The target is a bacterial DUF503 domain-containing protein.

Target sequence: MPIGVLTLELHLPEAHSLKEKRFVVRKIKDRLRSRFNVAVAELDHQDLWQRALLGVVSISSDRKALQNLLEAVERESEEVLGRDLVGTELDFF

Starting nanobody, numbered sequentially along the chain: EVQLVESGGGLVKPGGSLRLSCAASGFTGNLYFSFWFRQAPGKEREFVSAILSDGLTLYADSVKGRFTISRDNAKNSLYLQMNSLRAEDTAVYYCVTLLRVRGIYGFYWGQGTLVTVSS

Predicted complex (target, then binder):
Amino acid sequence: MPIGVLTLELHLPEAHSLKEKRFVVRKIKDRLRSRFNVAVAELDHQDLWQRALLGVVSISSDRKALQNLLEAVERESEEVLGRDLVGTELDFF
Amino acid sequence: EVQLVESGGGLVKPGGSLRLSCAASGFTGNLYFSFWFRQAPGKEREFVSAILSDGLTLYADSVKGRFTISRDNAKNSLYLQMNSLRAEDTAVYYCVTLLRVRGIYGFYWGQGTLVTVSS
């Protein structure tokens, strides 16, 4: 039963405090959890105001459906974050 | 360098219990995403359990209610408590985790530990 993990690397040059960063991070996490059947967590950079690394996890017995889901998550993340999204990586296990 | 070392595998009778451990070393920081996978002889590797950085846990249907994943961030260790073991649980069990090494994120695999459930 495959697992998909999509990582989202954020660079937030306009954030001037940890509070401003956390607001942006919460917003995208809530958006993705509300729109998709996925688990989302901040993986790193919790103490940096201009960087965040998010992980998005889903599991499905259907490998194609899982890939389609996480690619849709990636597209939604690009739409919401724009240029603040500086990198993504999709891995299956 | 980076090492994930599984231990705790062995031979056990049906209905028995084992506790697997995975010790991670050769880096600084926390375990972010951590997984147990298993591979039975002649079969594809399959998902067993996951624990996320926020503590959320996930289980394959075949092990739900019998297996428990946990993590000790202070020891950089991942655990799998396996209860009510069955013959179909026989497999090599692997830990996998997301680590940051020299500024680069990657998934690292242990060598595996054999669990044999047999009468």

All structures and binding outcomes here were computed, not measured in experiments.

The first variant, S53→T in the binder's CDR2, was predicted to be tolerated, ranking about level with the start. Serine had hydrogen-bonded to the backbone of target E42, whereas threonine only grazed that region. Binder F33 picked up a contact with target A41, which may have offset the missing bond. The starting design remained the running best.

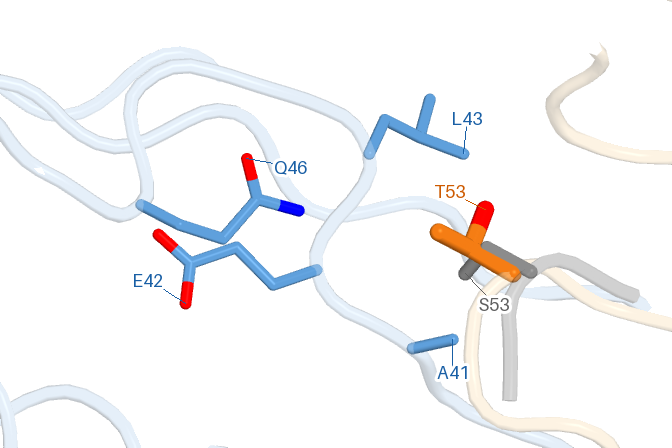
S53→T, with the old side chain in gray, the new one in orange, and target A41, E42, L43 and Q46 in blue. Each close-up shows one of several predicted models, with close polar atoms joined by dashes; the text counts only contacts that most of the models share.

F33→L in CDR1 gave a large predicted gain. Phenylalanine had rested against target V5, L43, G55 and V57, and the smaller leucine kept V5 and V57. Around it, binder F35 reached target V5, binder S53 met target L43, and binder L58 met target V57, although binder R100 lost its salt bridge to target D44. Removing the ring probably let the neighboring side chains settle onto these hydrophobic strands. This variant became the running best.

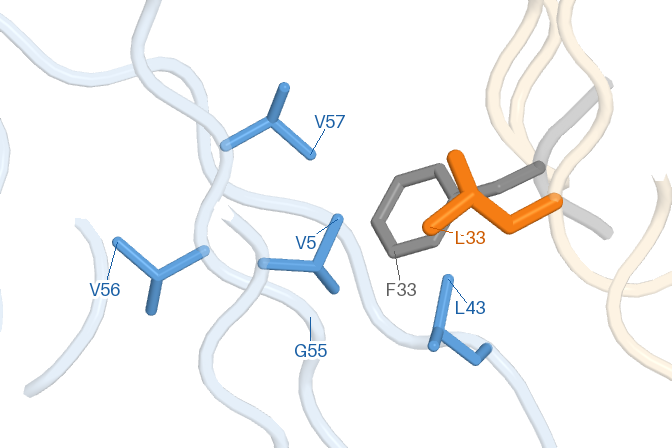
F33→L beside target V5, L43, G55, V56 and V57.

Adding Y32→L, one position earlier in CDR1, made a better predicted binder. Tyrosine had lain against target L43 and D44 and hydrogen-bonded to D44. Leucine kept both packing contacts without the bond, and binder L33 now reached target L43. A closer nonpolar fit around L43 may have outweighed the polar interaction. The mutation was carried forward, making Y32→L/F33→L the running best.

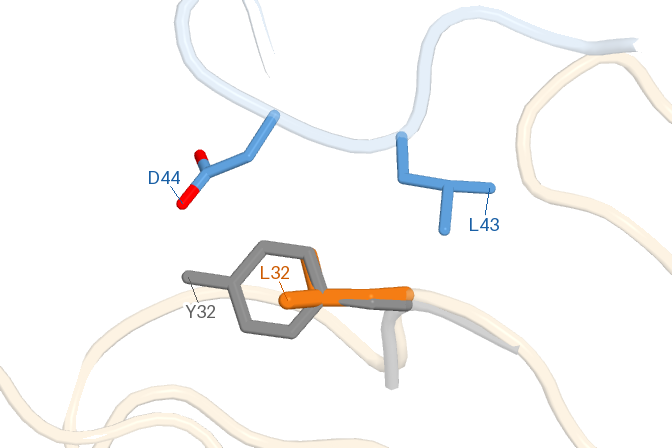
Y32→L with target L43 and D44.

S53→K in CDR2 brought neither a predicted gain nor a loss. Lysine preserved serine's packing against target L43 and exchanged the bond to the target's E42 backbone for one to Q46. One polar contact apparently stood in for another, and the running best was unchanged.

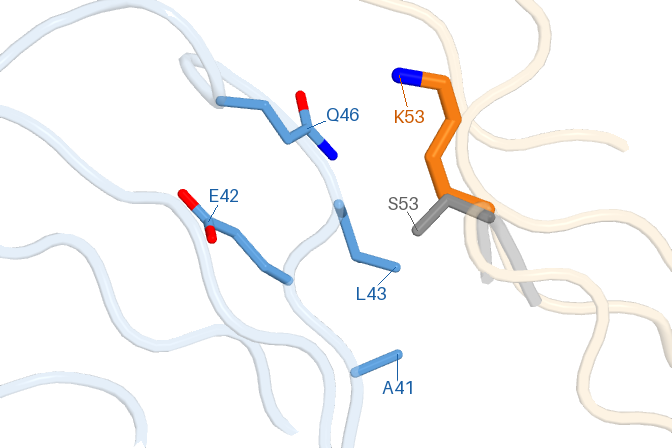
S53→K near target A41, E42, L43 and Q46.

An aromatic residue at the same position, S53→Y, was predicted to be tolerated. Tyrosine gave up the hydrogen bond to target E42 and leaned on target L43 and Q46. There seemed to be room for a ring here but no net reward for it, so serine stayed.

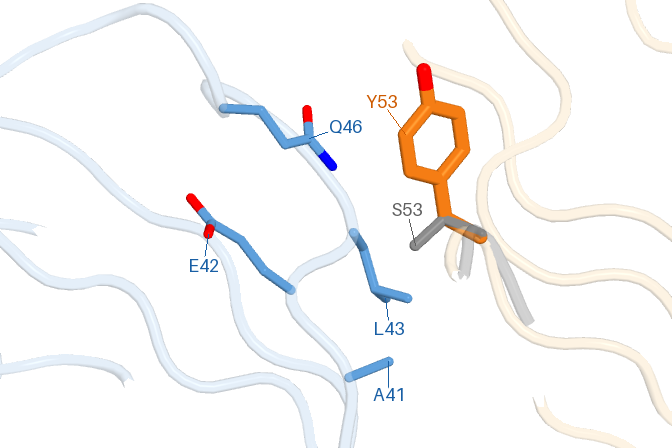
S53→Y alongside target A41, E42, L43 and Q46.

L56→I, also in CDR2, was expected neither to help nor to hurt. Leucine had sat against target A39, while isoleucine, which branches nearer the backbone, only skimmed target V40. Binder L58 also lost touch with target I59. These peripheral contacts appeared to contribute little, and the mutation was not kept.

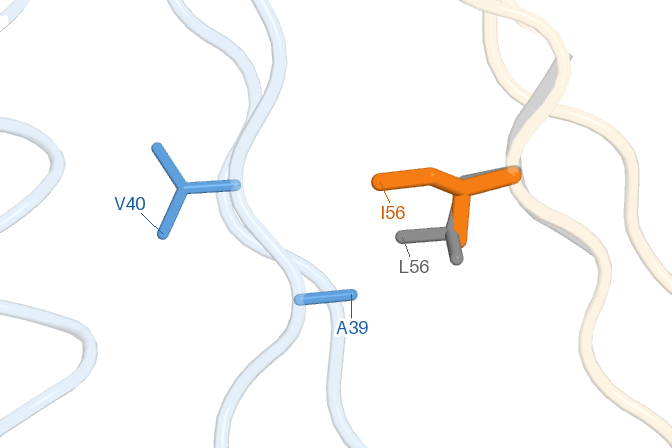
L56→I with target A39 and V40.

With D54→N in CDR2, predicted binding stayed about the same. Aspartate had made only glancing contact with target V40 and A41, and its neutral counterpart settled against A41. Removing a charge beside nonpolar residues can be favorable, but here it did not displace the running best.

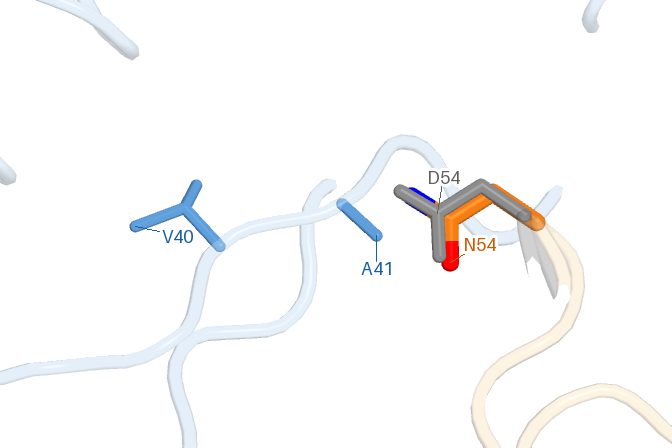
D54→N next to target V40 and A41.

S53→G, which removed that CDR2 side chain altogether, was predicted to be tolerated. Glycine lost both the hydrogen bond to target E42 and the packing against target L43. This suggested that serine's contacts, however specific they looked, added little overall. The running best kept S53.

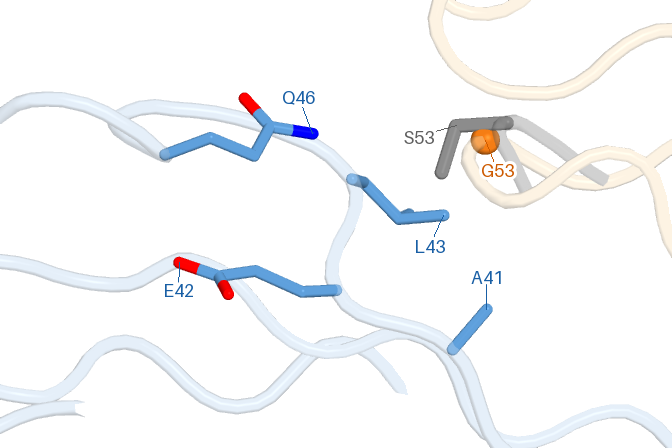
S53→G with target A41, E42, L43 and Q46.

The CDR2 variant L58→I was a comparable predicted binder to the running best. Leucine had spanned target A39, V57 and I59, whereas isoleucine held only V57. A hydrophobic side chain over V57 may have been enough at this position. The mutation was set aside.

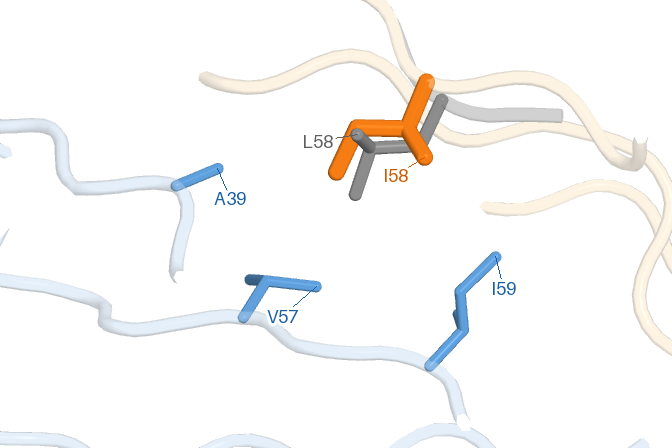
L58→I beside target A39, V57 and I59.

Y105→G in CDR3 produced a large predicted loss. Tyrosine had packed against target D44 and L53 and hydrogen-bonded to D44 and H45, while glycine made no lasting contact. A new salt bridge between binder R100 and target E9 did not make up the difference. Tyrosine's ring and hydroxyl probably suited this mixed nonpolar and polar patch, and glycine may also have loosened the loop. Y105 was retained.

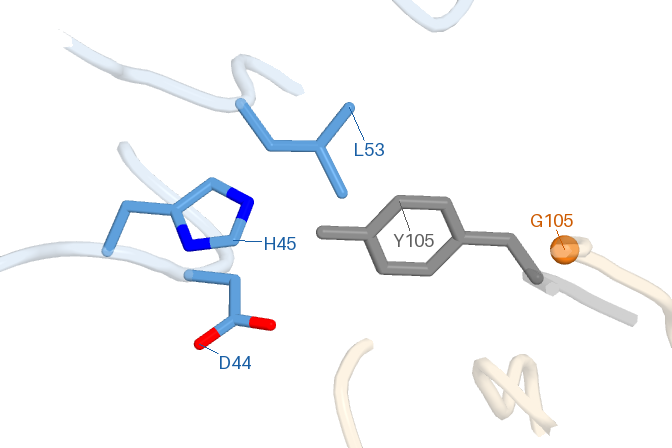
Y105→G with target D44, H45 and L53.

Further along CDR3, F107→L made a much poorer predicted binder. Phenylalanine had stretched across target V5, D91 and F93, but leucine reached only F93. A broad, flat ring seemed necessary to bridge these strand residues, so F107 stayed. The same substitution had been favorable at binder position 33, a reminder that the value of a ring depends on the space around it.

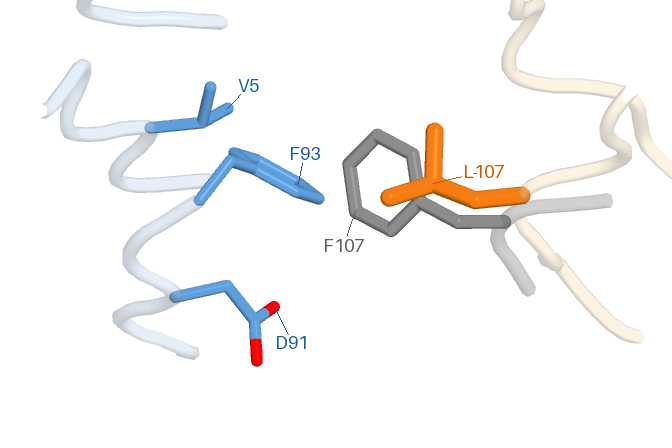
F107→L near target V5, D91 and F93.

S53→T, this time on the Y32→L/F33→L background, left predicted binding essentially unchanged. Threonine reproduced serine's hydrogen bond to the target's E42 backbone and its packing against L43. It had not held that bond in the starting design, so the background altered the modelled contacts without altering the outcome. The mutation was not adopted.

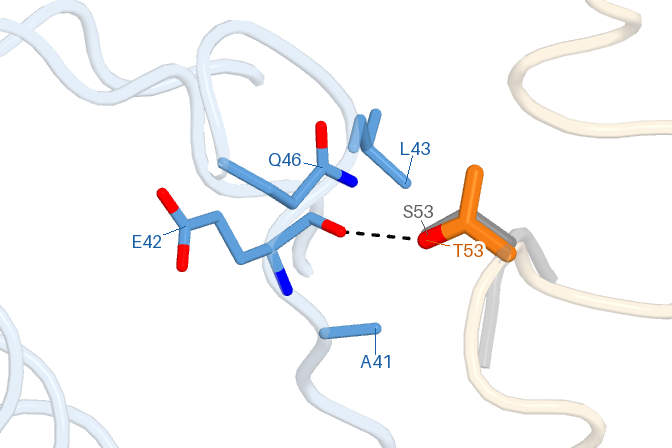
S53→T beside target A41, E42, L43 and Q46.

Y59→L in CDR2 was predicted to be tolerated. Tyrosine had only brushed target I59, and leucine had no consistent contact with the target. With so little interaction to begin with, there was probably little to lose, and the running best stood.

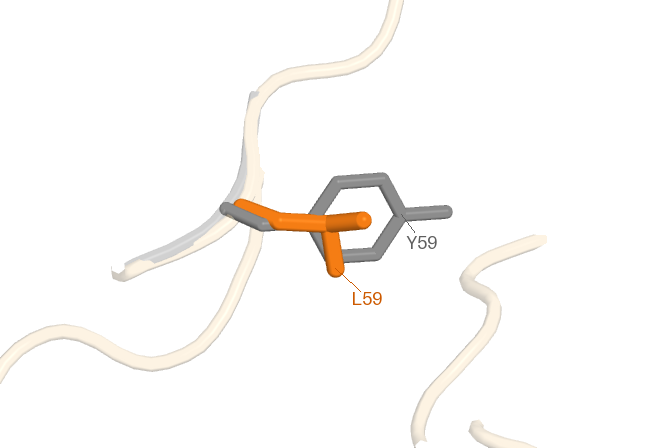
Y59→L, with no target residue close enough to be drawn.

Glutamine in CDR2, S53→Q, was expected to make no real difference. It stayed against target L43 but lacked serine's bond to the E42 backbone, and binder L33 slipped away from L43. The contacts did not explain why these losses carried no evident cost. Serine remained in place.

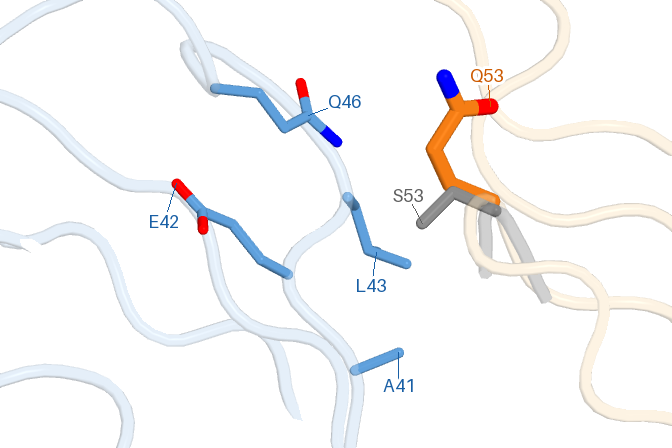
S53→Q near target A41, E42, L43 and Q46.

In CDR1, L33→M gave an equally good predicted binder. Methionine covered target V5, L43 and V57, just as leucine had. This patch appeared to accept either nonaromatic hydrophobic side chain more readily than the original phenylalanine. With no advantage from the exchange, L33 was kept.

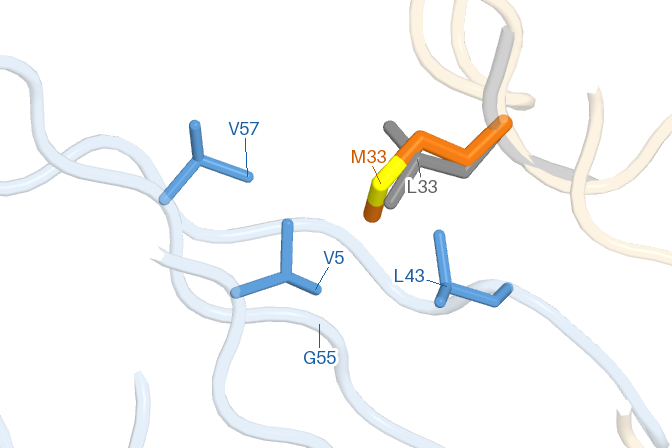
L33→M with target V5, L43, G55 and V57.

F35→Y, which added a hydroxyl to a CDR1 ring, was predicted to be damaging. Phenylalanine had rested on target I3 and V5, whereas tyrosine contacted target F93 instead. Binder L33 lost target L43 and binder L58 lost target I59, although a backbone hydrogen bond formed between binder F47 and target M1. Burying a hydroxyl among nonpolar side chains is costly, which may have shifted the ring and disturbed its neighbors. The running best kept F35.

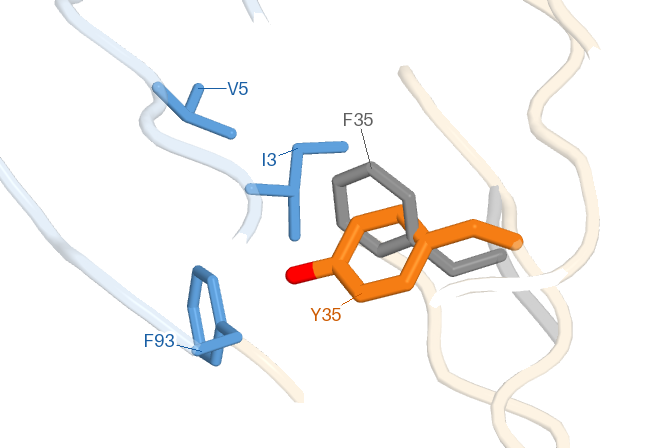
F35→Y alongside target I3, V5 and F93.

R100→N in CDR3 was neutral for predicted binding. In the running best, arginine lay at the fringe of target D44 and H45, and the shorter asparagine formed a hydrogen bond to D44. Such a bond may do little more than replace one to water. The mutation was not carried forward.

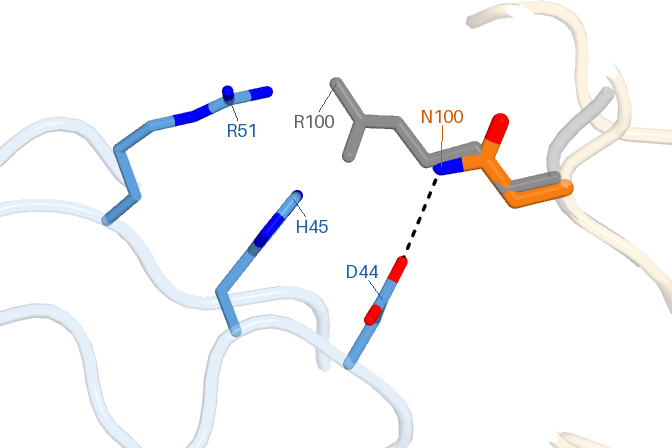
R100→N with target D44, H45 and R51.

Y105→I in CDR3 was expected to hurt binding. Isoleucine kept the packing against target L53 and added target T7, but lost tyrosine's contact with D44 and its hydrogen bonds to D44 and H45. Binder R100 again paired with target E9. The loss was smaller than with glycine, suggesting that hydrophobic bulk did part of tyrosine's job and that the ring and hydroxyl did the rest. Y105 stayed.

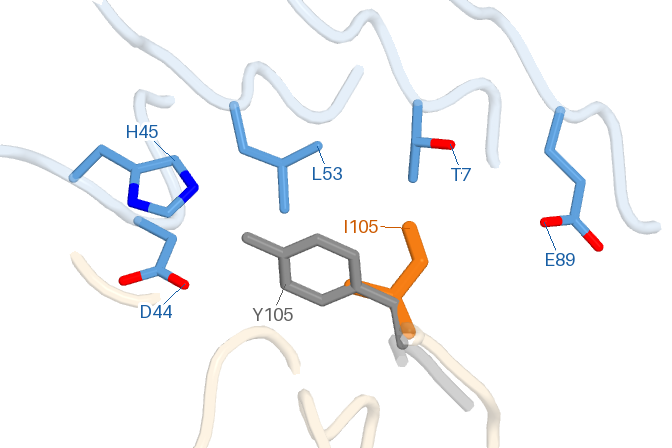
Y105→I near target T7, D44, H45, L53 and E89.

Y59→W in CDR2 was predicted to be tolerated. Like tyrosine, the larger tryptophan scarcely reached target I59. Elsewhere, binder F35 gained a contact with target F93 while binder L33 lost its contact with target L43. As with leucine here, the side chain seemed too far from the target to matter, and the running best was unchanged.

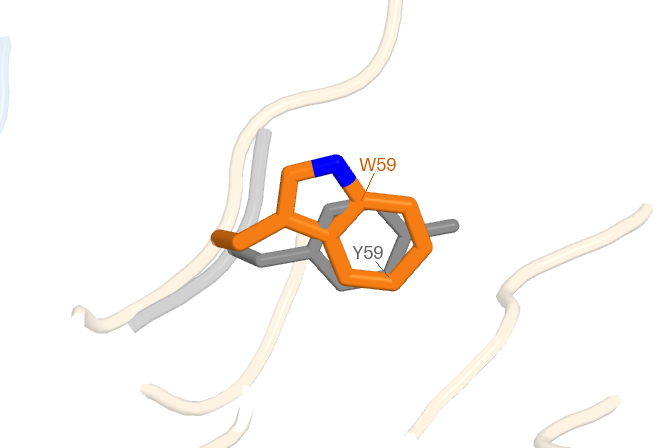
Y59→W, with no target residue near enough to appear.

The best design overall was Y32→L/F33→L, a much better predicted binder than the start, with a confidently modelled interface.

Its sequence: EVQLVESGGGLVKPGGSLRLSCAASGFTGNLLLSFWFRQAPGKEREFVSAILSDGLTLYADSVKGRFTISRDNAKNSLYLQMNSLRAEDTAVYYCVTLLRVRGIYGFYWGQGTLVTVSS

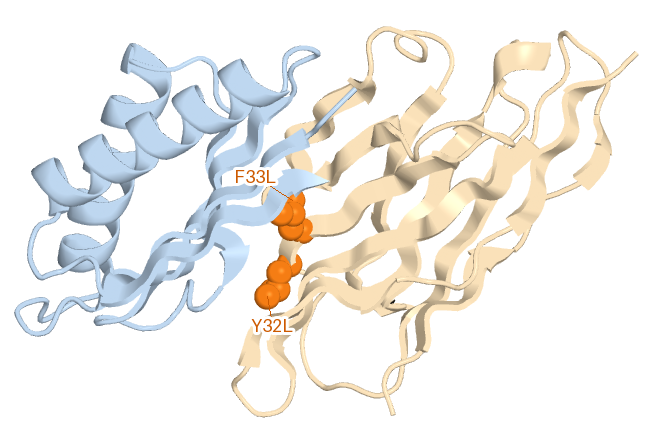
The whole final complex, with the target in pale blue, the binder in pale orange, and the side chains changed by Y32→L/F33→L as orange spheres.

The predictions favored a binder that laid closely fitting hydrophobic side chains across the target's strands. In CDR1, this meant leucine at position 32 against target L43 and D44, leucine or methionine at 33 over target V5, L43 and V57, and phenylalanine at 35 on target I3 and V5. In CDR3, they favored rings: tyrosine at 105 to combine packing on target L53 with hydrogen bonds to D44 and H45, and phenylalanine at 107 to span target V5, D91 and F93. The binder's framework residues F37, F47 and W109 together covered target I3, I59 and F93, though no variant tested them.

Binder positions 53, 54, 56, 58, 59 and 100 accepted the substitutions tried without a predicted gain, even when a new hydrogen bond appeared. The predictions argued against the original aromatic residues at 32 and 33, a hydroxyl on the ring at 35, and smaller, nonaromatic side chains at 105 or 107.